# Mutating an antibody against a TetR/AcrR family repressor

The starting design was an antibody Fv set against one helix of its target, the TetR/AcrR family transcriptional repressor of the mexJK operon from Actinomycetes. All structures and outcomes here are model predictions, so experiments might tell a different story.

Target: MTEHGPRRSPAKRRAILDAAIKVFTDQGYARTSVDAIAAVAGVGKQTVYGHFGDKEQLFLAAIQEARSAVSGPLAGGGAAGTPGIALSGDPREDLTALGERILDIALSPRVSALHRLTIAEVAHHPQLQRTWRESSASADGAVVGYLRDRDADGRLRVPDPARAARQFSHLVITEGRVETAYGMLPLRPERRHAIAADAADLIVRAHRP

Starting design: VH: QVQLQESGPGLVAPSQSLSITCTVSGFSLSDYIVNWVRQPPGKGLEWLGMIWPSGVTSYNSALKSRLSISKDNSKSQVFLKMNSLHTDDTARYYCARIYRRPMDYWGQGTTVTVSS VL: DIVLTQSPASLSASVGETVTITCRASGNIGTSLAWYQQKQGKSPQLLVYYTSKLQDGVPSRFSGSGSGTQYSLKINSLQPDDFGSYYCQHSDLTVTFGGGTKLEIK

Predicted structure:
């Protein structure tokens, strides 16, 4: 039966996720047990199962936590400058700023390490592909909203904002991954802006009104 | 058929808060921008603010500290709240939509009188 | 913030005359200017968008023009139904209206 009692402890949840990220990246998915994570987190095994259910769901939650720790949710459309990213209202500049944030998340030590271990183990644990895809789908939301708003206000013509957001993210992330061997090598500072700006330019040119 | 209809309190005392609802039909708030505009008696149009499909908002800079716009897509409703009312906030309040053109459809408006 | 200054504030004219209403922007706004008509007791209605494009159902005797900071709405062969108030509007991340022009019969 699902838990219906008091809210789960936020501090224990955070401690478990921090431990999970560490143990998964140190030992890999296959060699990691819930017991090992519980020991590192300083909680009982039943507490980990209570918060997350099983190892696969814990891994999904670990990926999501690693992403959110790099930055908060990205700001939406270009009106009235929102927290996180100062949007100018110019789609080329705004998509460049969003692309830089996407790149920072994708190449961060924790997110890139979890991605590399997913690739390394997916042949023997095919469910990891679905887990990774689930974690990535929510990350595109700010770009989807931004593009939808630019279609609504006529600054761009974006018939399929979700598809355009995926295309933009893939252009940014793939270039960064190739240049850094999937986050194992540092990205040169000038490449961060250049990668994002090139992708933004392409998306803007393809979606002129 | 595209329609917007404003519903508000009619009479409000100074220093209180105003809440107006815009109910829309014939289009989705997930696709269109909705604006709030007011018109004091015998005067011109004054833009108050707008809300994008994403939920992002923008406001008239002179009024920004007193305004809040929100929506509920599932109810097809947009909400205007204005705090700290003055008698010169007496006006007819309109909602109007935008999609790639300026405001192409307007509600009939609702009159709000701010009086002691 | 862009400020729009309309002139004249009011205008009297007879049926059949041609009138021009002007709108001056405080900075360059390109083609981003619209015109609205508001008849007595009614909601505003879009006439012209992007400076010169007529909204669906608007008669061709209405025309908009301008660029940069200077814009105008011209109404040829005034009809009785054309009397009312006219507003220019600019949109960006915010929206601004001109002060309005009241067009009266006679």

Numbering runs sequentially along each chain, and residues without a heavy-chain or light-chain label belong to the target. Heavy-chain CDR-H1 and CDR-H2 lay along the helix from G145 to D153, while CDR-H3 met D151, A152 and the following loop. Light-chain D92 formed a salt bridge with R155 in that loop. Each round mutated the best design so far, called the parent.

Round 1. Heavy-chain S58T with light-chain L93I sharply reduced predicted binding. Heavy-chain S58, in CDR-H2, had made no lasting contact, while light-chain L93, in CDR-L3, had rested against G89. Both replacements branch next to the backbone and may have strained their loops, but the variant could not be placed reliably enough to tell.

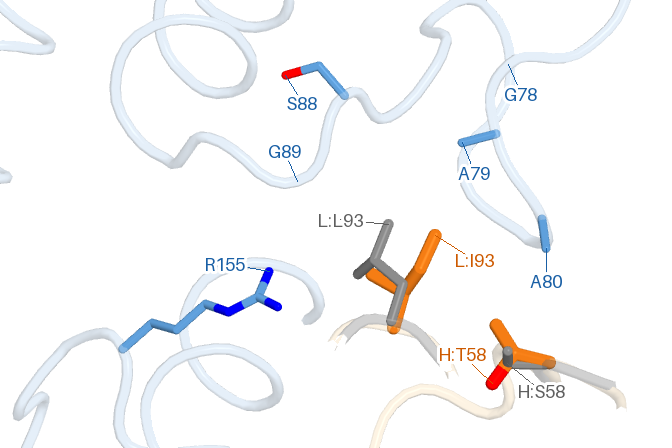
Light-chain L93I and heavy-chain S58T near A79, G89 and R155, with old side chains gray, new ones orange and target residues blue. Here and below, any dashes link polar atoms that lie close in one sampled model; some don't hold up in repeat predictions, and the text doesn't count them.

Round 2. With heavy-chain S54A/R100L, predicted binding was greatly reduced, and no dependable binding mode emerged. In CDR-H2, the serine had hydrogen-bonded to D149 through both side chain and backbone. In CDR-H3, the arginine had formed a salt bridge with D151. Nonpolar side chains offer these aspartates no partner, so either loss could have been costly.

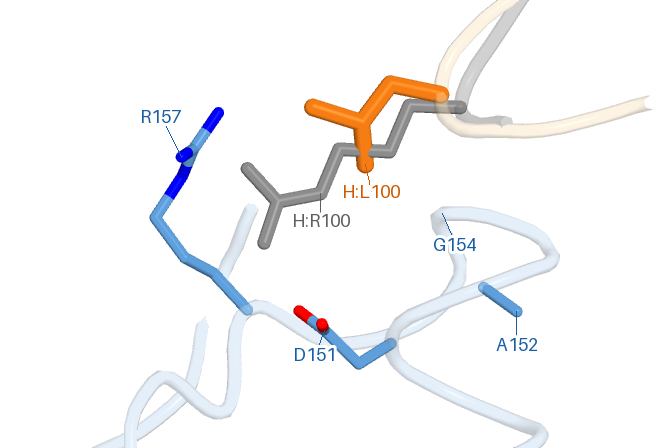
Heavy-chain R100L, overlaid on the parent's pose, near D151, A152 and R157.

Round 3. Heavy-chain I33L/P53Y strongly reduced predicted binding. The CDR-H1 isoleucine had packed against A152 and D153, and the CDR-H2 proline against R148 and A152. A reshaped side chain and a bulky ring may have crowded this close fit, though the variant's position was too uncertain to confirm it.

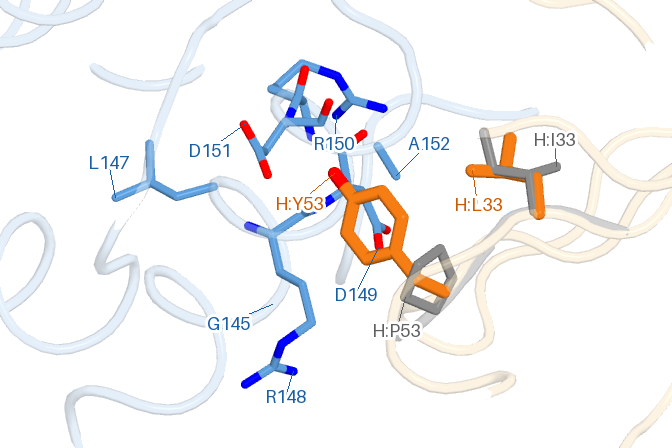
Heavy-chain P53Y/I33L, overlaid on the parent's pose, near R148, D149 and A152.

Round 4. Heavy-chain T57V/I98T improved predicted binding and became the parent. Position 57, in CDR-H2, lost its faint contact with A79 and A80, while position 98, in CDR-H3, still only grazed A152. Nearby, heavy-chain P53 gained packing against D149 and heavy-chain Y99 against D151. The benefit may have been indirect, through better-seated loops, and neither mutation can be credited alone.

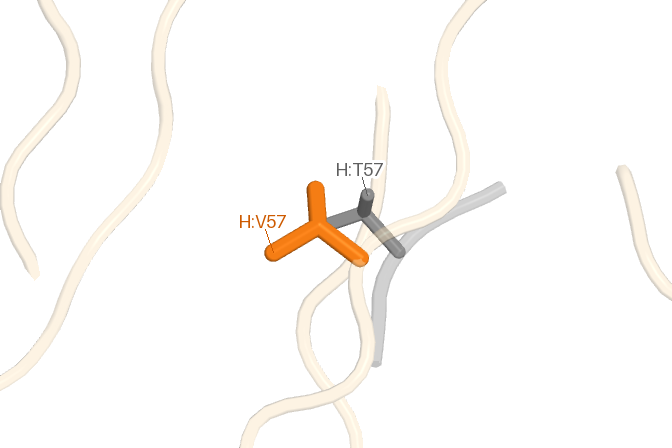
Heavy-chain T57V, with no target residue near enough to draw.

Round 5. Predicted binding was reduced by heavy-chain Y32A/P53V. The CDR-H1 alanine brushed A152, where tyrosine had made no consistent contact. Valine kept proline's packing on R148 and added a backbone hydrogen bond to D149, but gave up packing on D149 and A152. Despite new contacts elsewhere, heavy-chain Y99 lost its hold on D151 and A152, which probably mattered more.

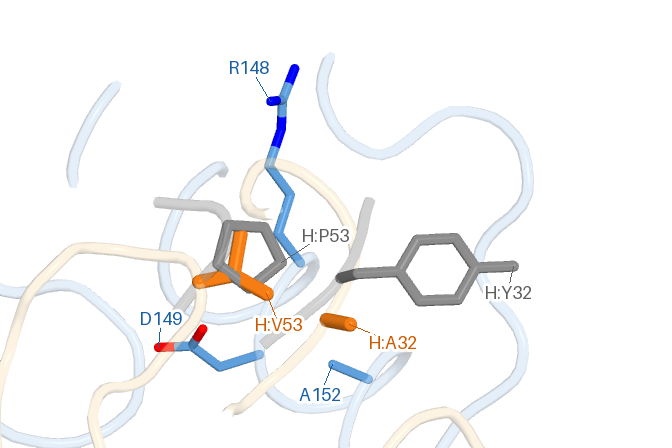
Heavy-chain P53V/Y32A beside R148, D149 and A152.

Round 6. Heavy-chain W52F/S54G left predicted binding much reduced, with no trustworthy placement. Both CDR-H2 residues had engaged D149, tryptophan by packing and serine by hydrogen bonding. The pair shrank the ring, removed the hydroxyl and probably loosened the loop, and this round could not separate those effects.

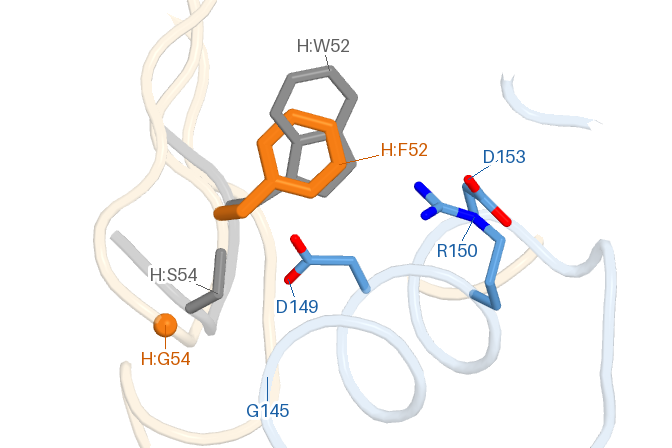
Heavy-chain W52F/S54G, overlaid on the parent's pose, near G145, D149 and D153.

Round 7. For heavy-chain S54A/Y99F, predicted binding was steeply reduced. Each mutation deleted a hydroxyl: the serine had hydrogen-bonded to D149, and the CDR-H3 tyrosine to D151. The complex was too uncertain to inspect, but the result suggested that keeping similar shapes was not enough beside these acidic residues.

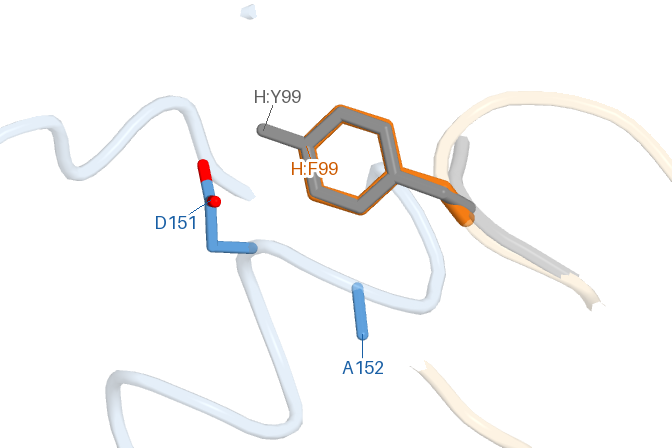
Heavy-chain Y99F, overlaid on the parent's pose, beside D151 and A152.

Round 8. Heavy-chain V56I with light-chain D92G improved predicted binding, and both were carried forward. The CDR-H2 position skimmed D149 before and after. In CDR-L3, the aspartate's original salt bridge with R155 had already faded to a glancing contact, which glycine retained. These contacts do not explain the gain.

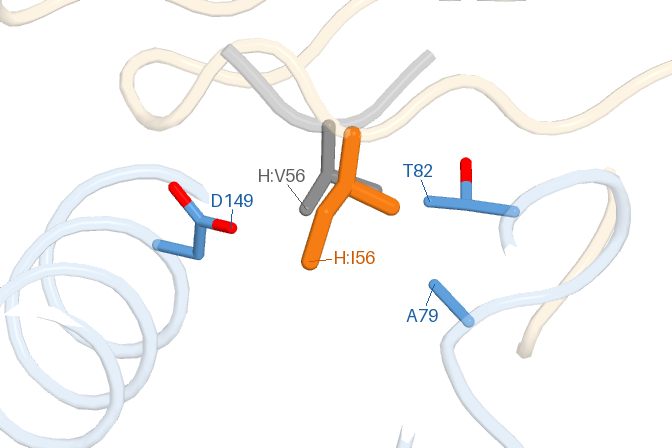
Heavy-chain V56I near A79, T82 and D149.

Round 9. Heavy-chain S58D with light-chain G92S markedly reduced predicted binding, leaving no credible arrangement of the complex. The heavy-chain serine had lacked a steady partner, and the light-chain glycine had only brushed R155. The added charge or the lost flexibility might have been responsible, but the old contacts gave little clue.

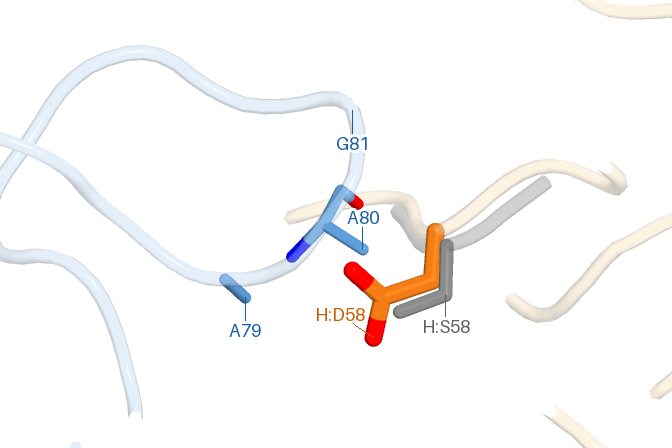
Heavy-chain S58D, overlaid on the parent's pose, near A79, A80 and G81.

Round 10. Heavy-chain W52F, alone this time, improved predicted binding and joined the parent. Phenylalanine kept tryptophan's packing against D149 and added D153, while light-chain G92 gained a backbone hydrogen bond to R155. The smaller ring seemed to fit the helix better. That cast suspicion on heavy-chain S54G in round 6, although the parent had since changed.

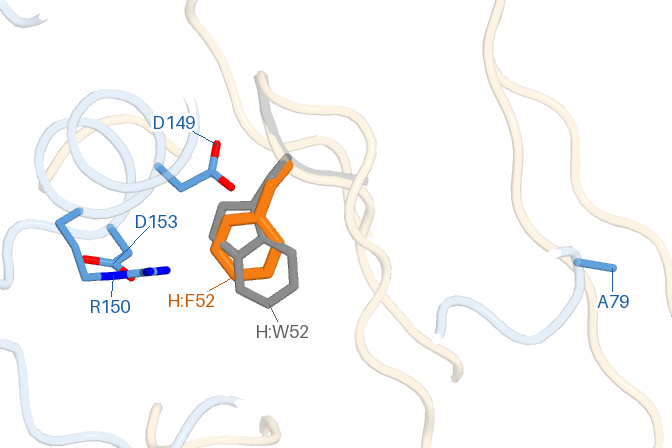
Heavy-chain W52F beside D149, R150 and D153.

Round 11. Predicted binding was greatly reduced with heavy-chain P53N. Asparagine still packed against R148 and D149 but lost A152. Heavy-chain S54 slipped off G145, and heavy-chain Y99 and R100 rearranged around D151, the arginine losing its hydrogen bond to that residue's backbone. Proline's rigid ring had probably both covered A152 and held CDR-H2 in shape.

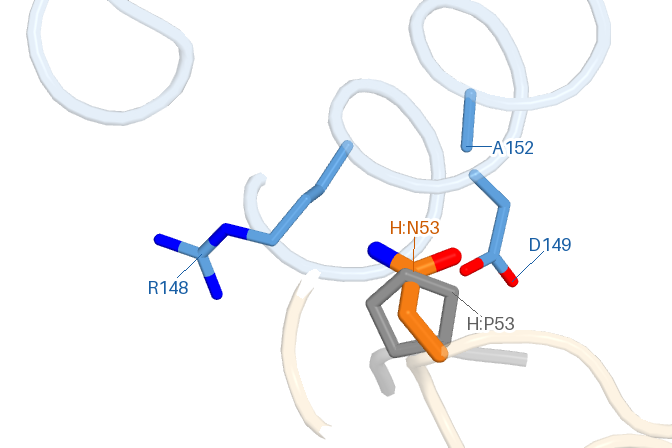
Heavy-chain P53N beside R148, D149 and A152.

Round 12. Heavy-chain I56V/V57T left predicted binding essentially unchanged, so the parent stayed. Position 56 traded a light touch on D149 for packing against G76, and position 57 still had no regular partner. Undoing these earlier mutations at no clear cost hinted that their companions, heavy-chain I98T and light-chain D92G, had mattered more.

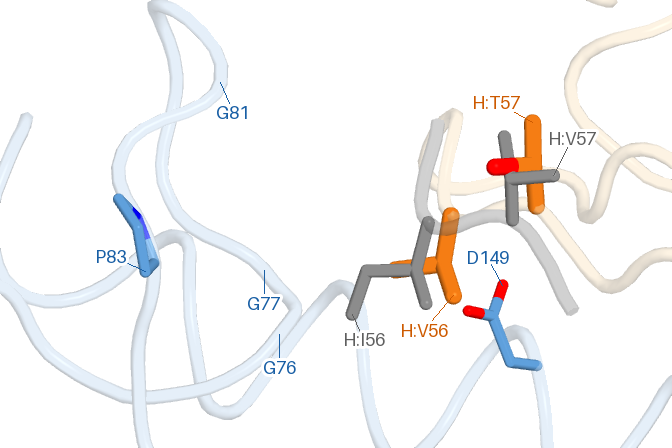
Heavy-chain I56V/V57T near G76, G81 and D149.

Round 13. Heavy-chain S54K/I56V drastically reduced predicted binding, and the Fv found no convincing position. Valine at the marginal position 56 had just been tolerated, making lysine the likelier cause. Its charge might seem to suit D149, but such a long side chain probably could not fit where serine had nestled against G145.

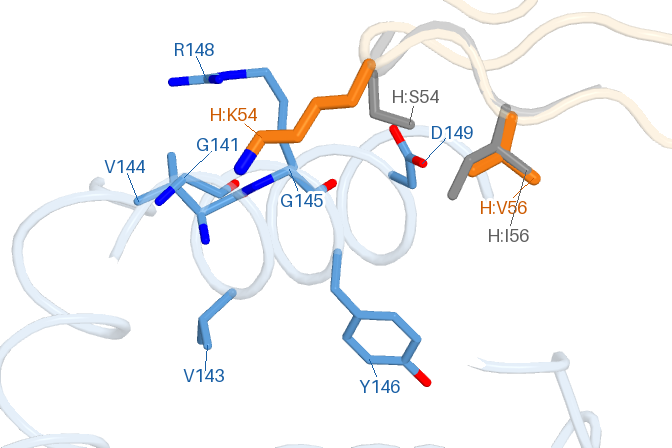
Heavy-chain S54K/I56V, overlaid on the parent's pose, near G145, R148 and D149.

Round 14. With heavy-chain D31L/F52D, predicted binding was again far reduced. The CDR-H1 aspartate had only grazed A152, whereas the phenylalanine had packed against D149 and D153. No reliable structure resulted, but replacing that ring with a negative charge beside these aspartates would be expected to cost packing and add repulsion.

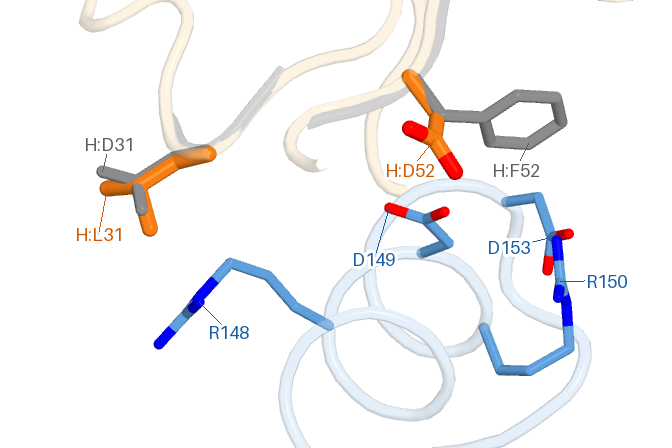
Heavy-chain D31L/F52D, overlaid on the parent's pose, near R148, D149 and D153.

Round 15. Heavy-chain S30G/S54G substantially reduced predicted binding. Position 30, in CDR-H1, kept its slight contact with R148. At position 54, glycine preserved the backbone hydrogen bond to D149 but lost the side-chain bond and the packing on G145. That loss was the likelier cause, consistent with every other replacement of this serine, although none was tested alone.

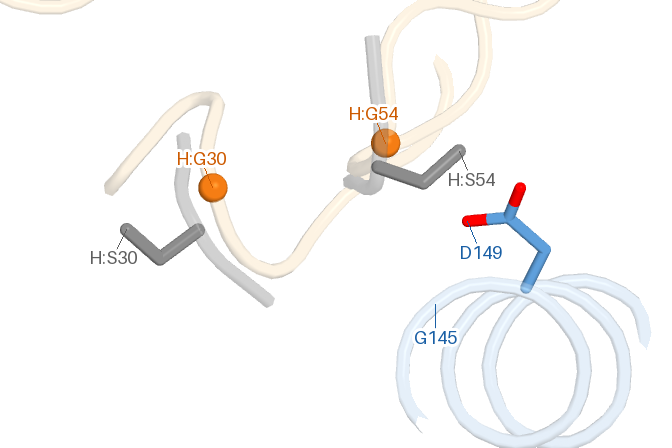
Heavy-chain S54G/S30G with G145 and D149.

Round 16. Predicted binding was about unchanged by light-chain G92S/L93M, which was not kept. Serine lost glycine's backbone hydrogen bond to R155, while methionine packed against G89, which leucine had by then only skimmed. The changes may have offset each other. Tolerance of serine here pointed tentatively to heavy-chain S58D as the problem in round 9.

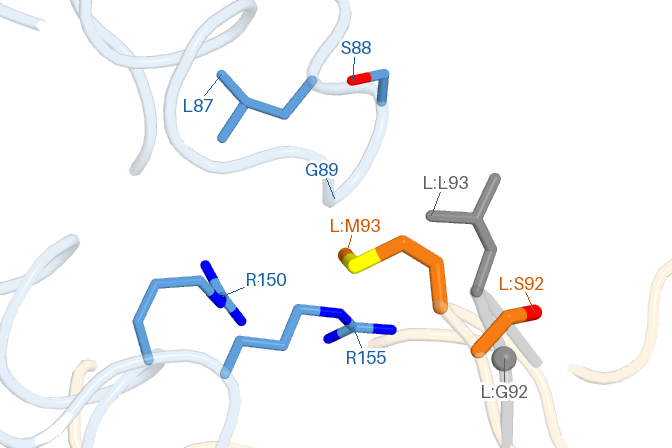
Light-chain L93M/G92S near S88, G89 and R155.

The best design overall came from round 10 and carried heavy-chain W52F/V56I/T57V/I98T with light-chain D92G. Its predicted binding was greatly improved over the start, and its interface was modelled with confidence.

Final design: VH: QVQLQESGPGLVAPSQSLSITCTVSGFSLSDYIVNWVRQPPGKGLEWLGMIFPSGIVSYNSALKSRLSISKDNSKSQVFLKMNSLHTDDTARYYCARTYRRPMDYWGQGTTVTVSS VL: DIVLTQSPASLSASVGETVTITCRASGNIGTSLAWYQQKQGKSPQLLVYYTSKLQDGVPSRFSGSGSGTQYSLKINSLQPDDFGSYYCQHSGLTVTFGGGTKLEIK

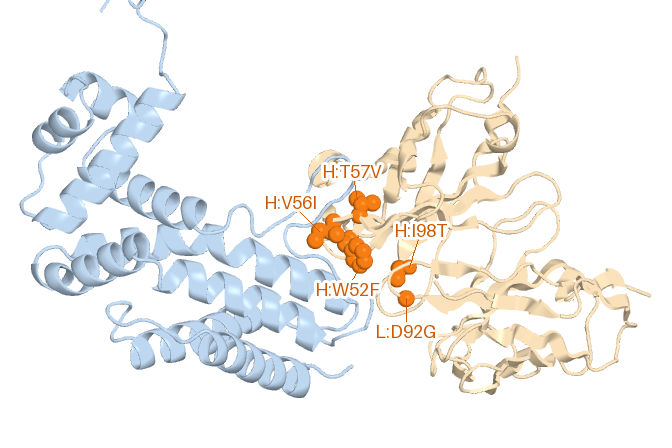
The final complex, with the target pale blue, the binder pale orange and side chains that differ from the start as orange spheres.

Against this target, the predictions favor close packing on the helix combined with polar partners for its aspartates. Heavy-chain I33, F52 and P53 supply the packing across R148, D149, A152 and D153. Phenylalanine was preferred to tryptophan at position 52, and proline to asparagine at 53.

The favored polar partners are a small hydroxyl at heavy-chain S54 for D149, and heavy-chain Y99 and R100 for D151. The arginine also hydrogen-bonds to the backbone of A152 and L156, despite lying near the like-charged R157. Evidence for keeping these residues, and heavy-chain I33, comes from paired mutations. Light-chain G92 reaches R155 through its backbone, so an acid appears unnecessary there.

Heavy-chain positions 56 and 57 and light-chain positions 92 and 93 allowed some variation. The predictions argue against extra bulk at heavy-chain 53 or 54, negative charge at heavy-chain 52 or possibly 58, and removing the side-chain hydrogen bonds to D149 and D151.